Interviewer: We start with an antibody Fv against a phage envelope protein from Gammaproteobacteria.

Target: MELLVRLGHFFEQARSDADYATFANELRRHKVSYYIYFVSTGNMNFVMANDEVVSVKSARGLLRVRAEASHCLTRAAVIRHFARAINFEQYCRDLASAGVFKWIVDLEEETRHYWSKDNTLLYKECLMPP

Starting design: VH: EVQLVQSGAEVKKPGSSVKVSCKASGYTFTDYNISWVRQAPGQGLEWMGEIALSIGKIYYAQKFQGRVTITADESTSTAYMELSSLRSEDTAVYYCARGSDTGYGLDYWGQGTLVTVSS VL: NFMLTQPHSVSESPGKTVTISCTRSSGSIRVNRLQWYQQRPGSAPTTVIYRGSTRPSGVPDRFSGSIDSSSNSASLTISGLKTEDEADYYCQSGSLRNASLVFGGGTKLTVL

In silico complex, binder last:
Amino acid sequence: MELLVRLGHFFEQARSDADYATFANELRRHKVSYYIYFVSTGNMNFVMANDEVVSVKSARGLLRVRAEASHCLTRAAVIRHFARAINFEQYCRDLASAGVFKWIVDLEEETRHYWSKDNTLLYKECLMPP
Amino acid sequence: EVQLVQSGAEVKKPGSSVKVSCKASGYTFTDYNISWVRQAPGQGLEWMGEIALSIGKIYYAQKFQGRVTITADESTSTAYMELSSLRSEDTAVYYCARGSDTGYGLDYWGQGTLVTVSS
Amino acid sequence: NFMLTQPHSVSESPGKTVTISCTRSSGSIRVNRLQWYQQRPGSAPTTVIYRGSTRPSGVPDRFSGSIDSSSNSASLTISGLKTEDEADYYCQSGSLRNASLVFGGGTKLTVL
């Protein structure tokens, strides 16, 4: 239970690349390999070493994910958020309106990939360039 | 100050077992992983496994799967590594080391424990 | 699953500069996952570089680390060599998915 609370709390603090680096190191110390954020619910799946899954339920309100996904709108939402032009709540709303069903942060490959409901890759970024 | 203090040197016969202890101090024991690394005479460092105390998980290198057992006692801030079915090739210095903040490295090392396996 | 390859030995004169390489066999070498350890004879290893290029407190600034993505390798550079730098040097990385750490084979540095 303490781990689930810590992961949820630290995720809420991850607002920028600087905050991402601190959060990412915390996850790696807990043997998290990657995590999935579900845009409609705010729920998260943390995939641990050896593919064990820890699910964290969100109290966040539901967002309707648009059926038709847009690469352009996805990119715009991501750029605005990490430029600090929109906060995390608006980021999630904009991603839902762009058709983003989930995003996956891979802590080993250091990537963030945004996916539509039908598993179309809408946008990708490298978080810690070599 | 972070310290890892290991048990003393041991001489063992082939086929027996050895259990090395590693007492941690200077930090919150359960917040960091403990790895075990060995070094045969004149050879390089070889990772054996680790215990991820914060999540209660133990991971072993494939080479040692089935022969190594890693445990910990939180009440004494002590980690243990037990190696069974000892062979002469297991003669080595055995180190414990604390996992780093990044999750990819080792930041503090114990002094090492020489285990000699001889007839 | 990957290996880290280092030269077996290197030598150089006091005051000079030496570079020790570390090449990763598969998957990309990444700055945030790479450590260098120094091990003097009879002693436990100590960290001289972590996260590819960062020095822990107390490590002289003549120790530096770098990554070359094109050759998939890391380098430890020691300038102004001193006789106390004579030691074995290991690069090290790991895998979160496999929950494992991987060491290079080690490099013996001789200061002549």

How does it sit?

Designer: Every structure and outcome here is a computed prediction, not a measurement. H: and L: mark the antibody's heavy and light chains, each numbered sequentially; unprefixed residues are the target's.

The heavy chain meets a helix and the loop after it. H:Tyr104 rests against Arg28, H:Ile55 against Leu3 and His30, and H:Tyr59 against Lys31. Salt bridges join H:Glu50 to Lys31 and H:Lys57 to Glu52. The light chain covers an acidic loop, where L:Arg30 and L:Asn32 engage Glu110, and L:Arg33, L:Leu96 and L:Arg97 meet Glu108.

Interviewer: What happens with H:Ser54 to Asn, H:Tyr104 to Phe and L:Gly94 to Arg?

Designer: A large predicted loss. The serine and glycine lie at the edge of His30 and Glu108 respectively, and the tyrosine against Arg28. The mutant cannot be placed reliably, so contacts offer no explanation. The parent sequence, meaning the best so far, stays.

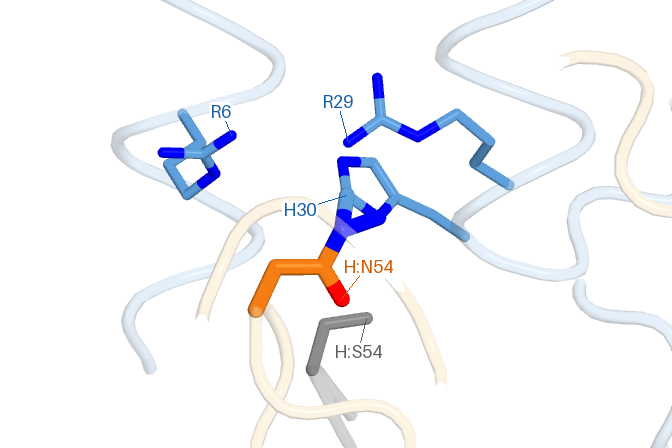
H:Ser54 to Asn near Arg6, Arg29 and His30, with the old side chain gray, the new one orange and target residues blue. Throughout, dashed lines are the polar contacts of just the one model drawn; the text counts only contacts that most of the models share.

Interviewer: And L:Ser95 to Thr?

Designer: Essentially level by the score, so it is not kept. A glancing contact with Glu108 becomes a hydrogen bond, and salt bridges form nearby. These may be offset as L:Arg33 nears the similarly charged Arg28 and L:Arg97 loses its backbone hydrogen bond to Glu108.

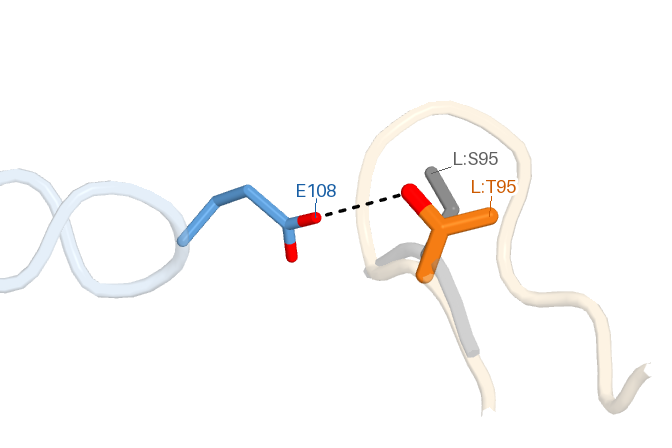
L:Ser95 to Thr beside Glu108.

Interviewer: What about L:Val31 to Tyr?

Designer: No appreciable predicted change. Valine has no lasting contact, while tyrosine reaches Pro130, apparently to little effect. Valine stays.

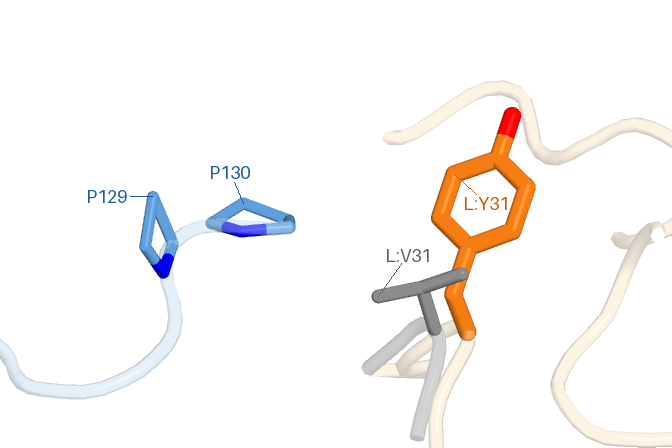
L:Val31 to Tyr with Pro129 and Pro130.

Interviewer: H:Tyr59 to Glu, H:Thr102 to Gln and L:Arg97 to His?

Designer: This mutant is expected to be a much weaker binder. The original residues respectively lean on Lys31, brush Asn25 and Arg28, and hydrogen-bond through the backbone to Glu108. With no dependable model of the new complex, no single edit can be blamed.

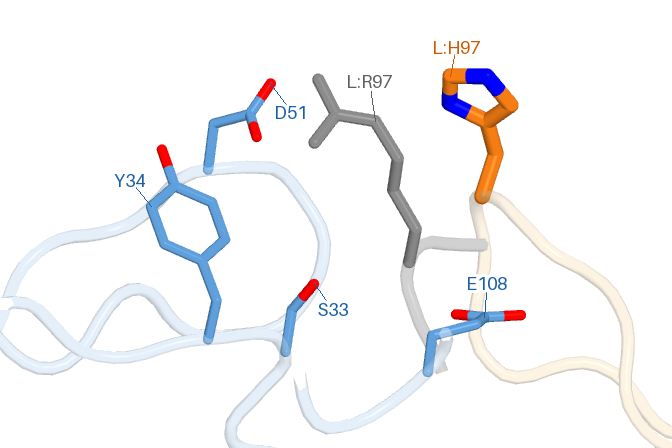
L:Arg97 to His, overlaid on the parent sequence's pose, with Ser33, Tyr34, Asp51 and Glu108.

Interviewer: How do H:Glu50 to Met, H:Tyr104 to Val and L:Val31 to Leu fare?

Designer: The mutant is far inferior by the score, and its placement is uncertain. Methionine cannot keep the salt bridge to Lys31, and valine offers Arg28 less surface than tyrosine, but their effects cannot be separated here.

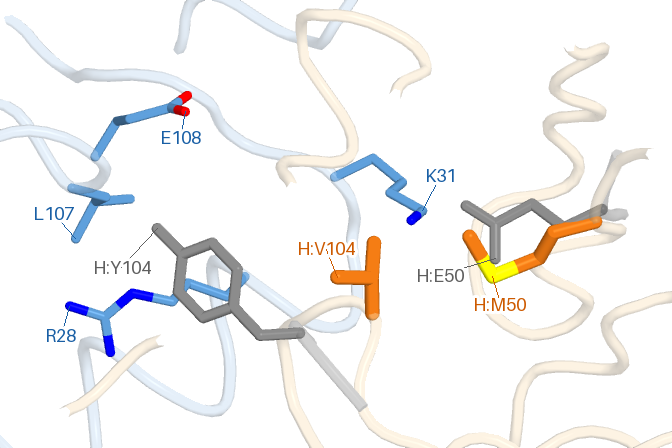
H:Tyr104 to Val and H:Glu50 to Met, overlaid on the parent sequence's pose, with Arg28, Lys31, Leu107 and Glu108.

Interviewer: And H:Tyr104 to Thr?

Designer: A predicted gain, and this becomes the parent sequence. The ring's packing against Arg28 goes, and threonine only grazes Lys31. L:Asn32 settles against Glu110, but H:Ile55 leaves Leu3 and L:Arg51 approaches the positive Arg28. These contacts do not readily explain the gain.

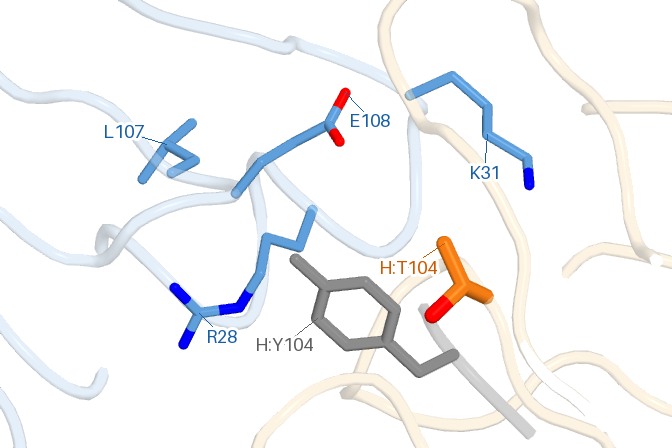
H:Tyr104 to Thr among Arg28, Lys31, Leu107 and Glu108.

Interviewer: What of H:Ser54 to Asp, H:Tyr59 to Phe and L:Ser95 to Lys?

Designer: The predicted loss is large. In the parent sequence, H:Ser54 now hydrogen-bonds to His30, H:Tyr59 lies against Lys31 and Ala49, and L:Ser95 skims Glu108. No trustworthy arrangement emerges for the mutant, leaving the cause open.

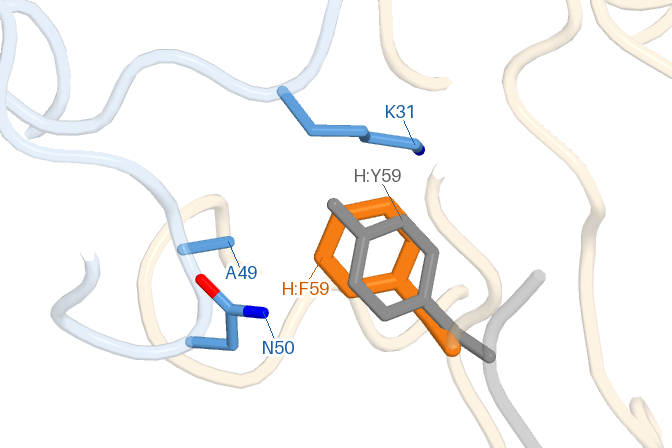
H:Tyr59 to Phe near Lys31, Ala49 and Asn50.

Interviewer: And H:Thr102 to Asp?

Designer: It is superior by the score and is carried forward. Threonine hardly reaches Arg28, whereas aspartate sits against Asn25 and makes a backbone hydrogen bond to Arg28. Neighbouring H:Asp101 gains one to Arg29. An acidic residue plausibly suits this arginine-rich helix, although no new salt bridge appears.

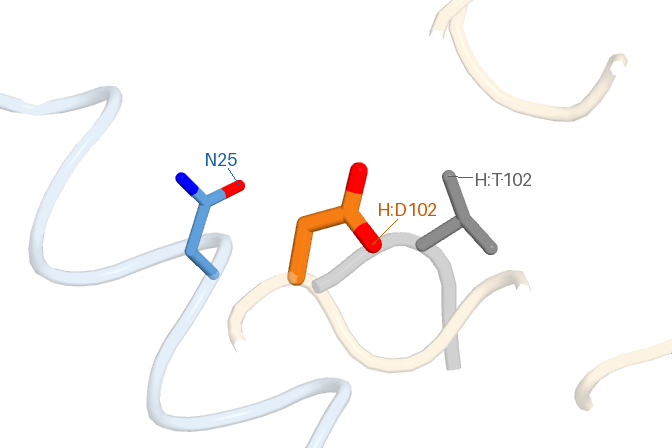
H:Thr102 to Asp beside Asn25.

Interviewer: L:Arg30 to Asn, L:Val31 to Asp and L:Arg97 to His?

Designer: Together they give a large predicted loss. The salt bridge L:Arg30 now makes with Glu109 disappears, L:Asp31 finds no stable partner, and L:His97 makes a backbone hydrogen bond with Asn50 instead of Glu108. Shifting the charge negative beside an acidic loop probably hurts.

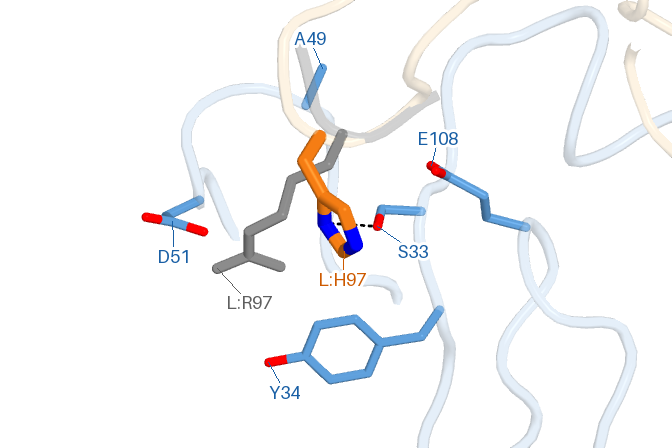
L:Arg97 to His with Ser33, Tyr34, Ala49, Asp51 and Glu108.

Interviewer: What does L:Arg97 to Ser do?

Designer: That mutant is expected to be a weaker binder. The backbone hydrogen bond to Glu108 is lost, leaving faint contacts with Ser33, Ala49 and Glu108. Arginine's length or charge may help hold this loop in place.

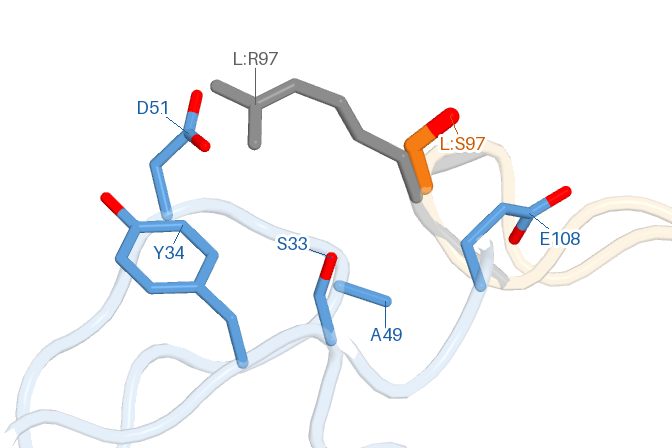
L:Arg97 to Ser with Ser33, Tyr34, Ala49, Asp51 and Glu108.

Interviewer: And L:Val31 to Tyr on this parent sequence?

Designer: Here it is inferior by the score, though it was neutral earlier. A marginal contact with Pro129 becomes an equally marginal one with Pro130, which does not explain the drop.

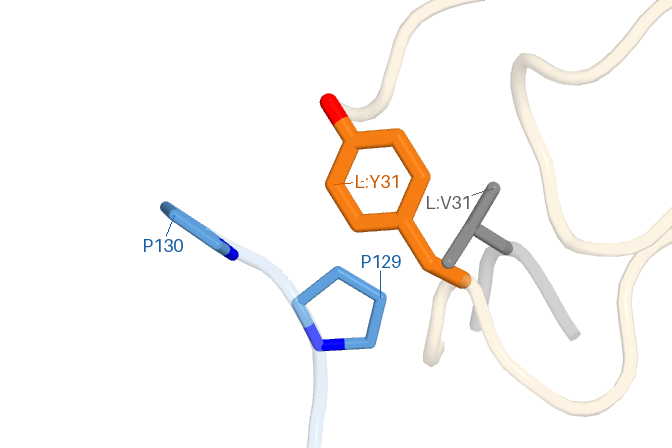
L:Val31 to Tyr near Pro129 and Pro130.

Interviewer: How about H:Thr104 to Tyr, L:Thr54 to Asn and L:Leu96 to Gln?

Designer: This is expected to be a stronger binder, and all three edits enter the parent sequence. Where threonine only brushes Arg28, tyrosine packs against and hydrogen-bonds to Arg28 and Glu110. Glutamine keeps leucine's contacts with Arg28, Leu107 and Glu108, and its amide adds hydrogen bonds to the backbone of Arg28 and Val32. Neither L:Thr54 nor L:Asn54 holds a contact, and H:Asp101 loses its bond to Arg29. The added polar contacts may help, but no edit is isolated.

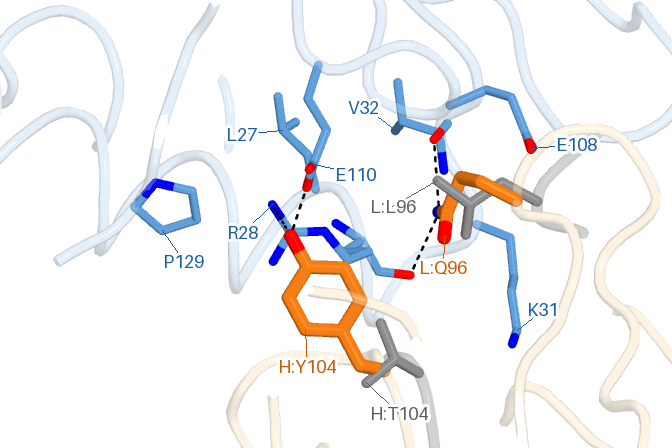
L:Leu96 to Gln and H:Thr104 to Tyr among Leu27, Arg28, Lys31, Val32, Glu108, Glu110 and Pro129.

Interviewer: And H:Tyr104 to Val?

Designer: About even by the score, so tyrosine stays. Valine gives up the hydrogen bonds and scarcely meets Arg28. H:Asp102 and L:Arg97 lose backbone bonds to Arg28 and Glu108 respectively, while L:Arg97 bonds to Ser33 and L:Ala99 rests on Lys31. Tyrosine's contacts thus seem dispensable.

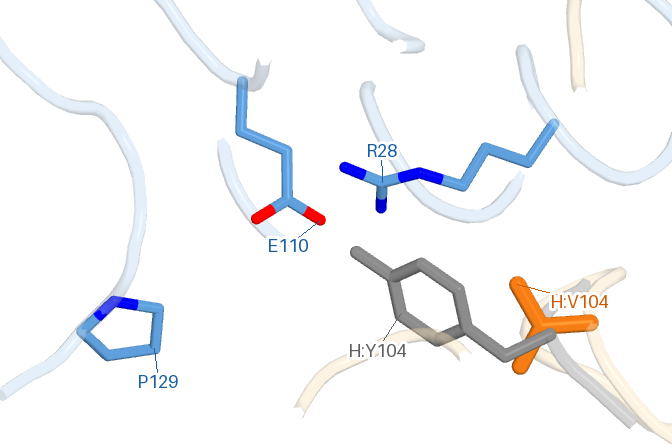
H:Tyr104 to Val with Arg28, Glu110 and Pro129.

Interviewer: H:Glu50 to Arg, H:Ser100 to Thr and L:Arg33 to Tyr?

Designer: A large predicted loss, with no reliable binding geometry. In the parent sequence, H:Glu50 pairs with Lys31, H:Ser100 grazes Arg29 and L:Arg33 hydrogen-bonds to the Leu107 backbone. An arginine facing Lys31 could be repelled, though the other edits may contribute.

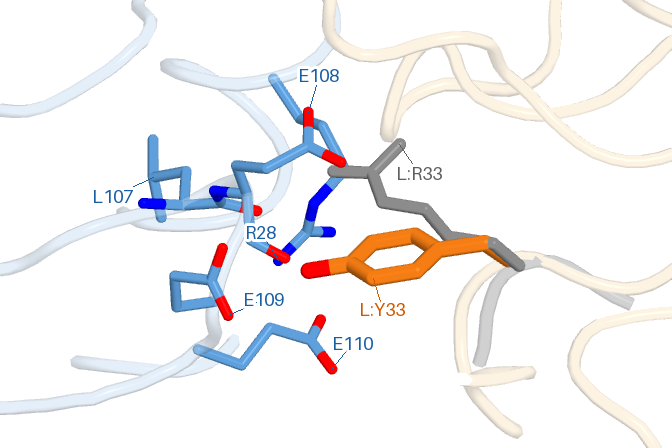
L:Arg33 to Tyr, overlaid on the parent sequence's pose, with Arg28, Leu107, Glu108, Glu109 and Glu110.

Interviewer: Which design ranks highest overall?

Designer: The one carrying H:Thr102 to Asp, L:Thr54 to Asn and L:Leu96 to Gln, with H:Tyr104 restored. It is far superior to the start by the score, and its interface is modelled with moderate confidence.

Final design: VH: EVQLVQSGAEVKKPGSSVKVSCKASGYTFTDYNISWVRQAPGQGLEWMGEIALSIGKIYYAQKFQGRVTITADESTSTAYMELSSLRSEDTAVYYCARGSDDGYGLDYWGQGTLVTVSS VL: NFMLTQPHSVSESPGKTVTISCTRSSGSIRVNRLQWYQQRPGSAPTTVIYRGSNRPSGVPDRFSGSIDSSSNSASLTISGLKTEDEADYYCQSGSQRNASLVFGGGTKLTVL

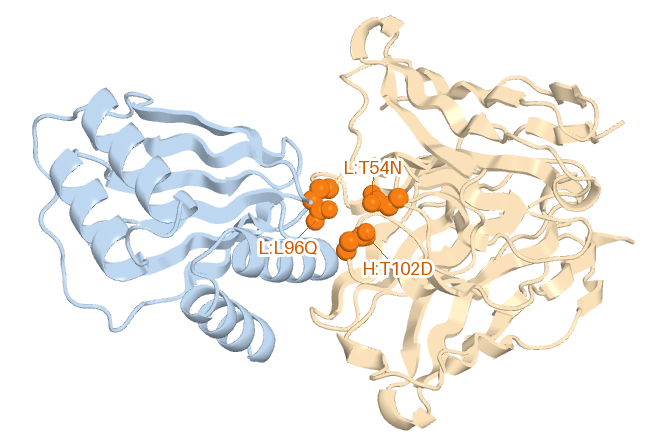
The final complex, with the target pale blue, the binder pale orange and side chains that differ from the start as orange spheres.

Interviewer: What does this target want from a binder?

Designer: The predictions favor matching two oppositely charged patches. The basic stretch from Arg28 to Lys31 suits the acidic H:Glu50 and H:Asp102, with hydrophobic packing from H:Ile55 and H:Tyr59 and a hydrogen bond from the small H:Ser54. The acidic stretch from Asp106 to Glu110 suits the positive L:Arg30 and L:Arg97 and the polar L:Asn32, while L:Gln96 spans both patches. Single edits support H:Asp102 and L:Arg97; the rest is inferred from contacts and combined edits. H:Tyr104 need not be aromatic, since threonine and valine each serve in their own setting.

The predictions argue against shortening L:Arg97 to serine and, less directly, against removing the acid opposite Lys31 or making the light-chain loops more negative. Extra bulk at L:Val31 brings no predicted gain.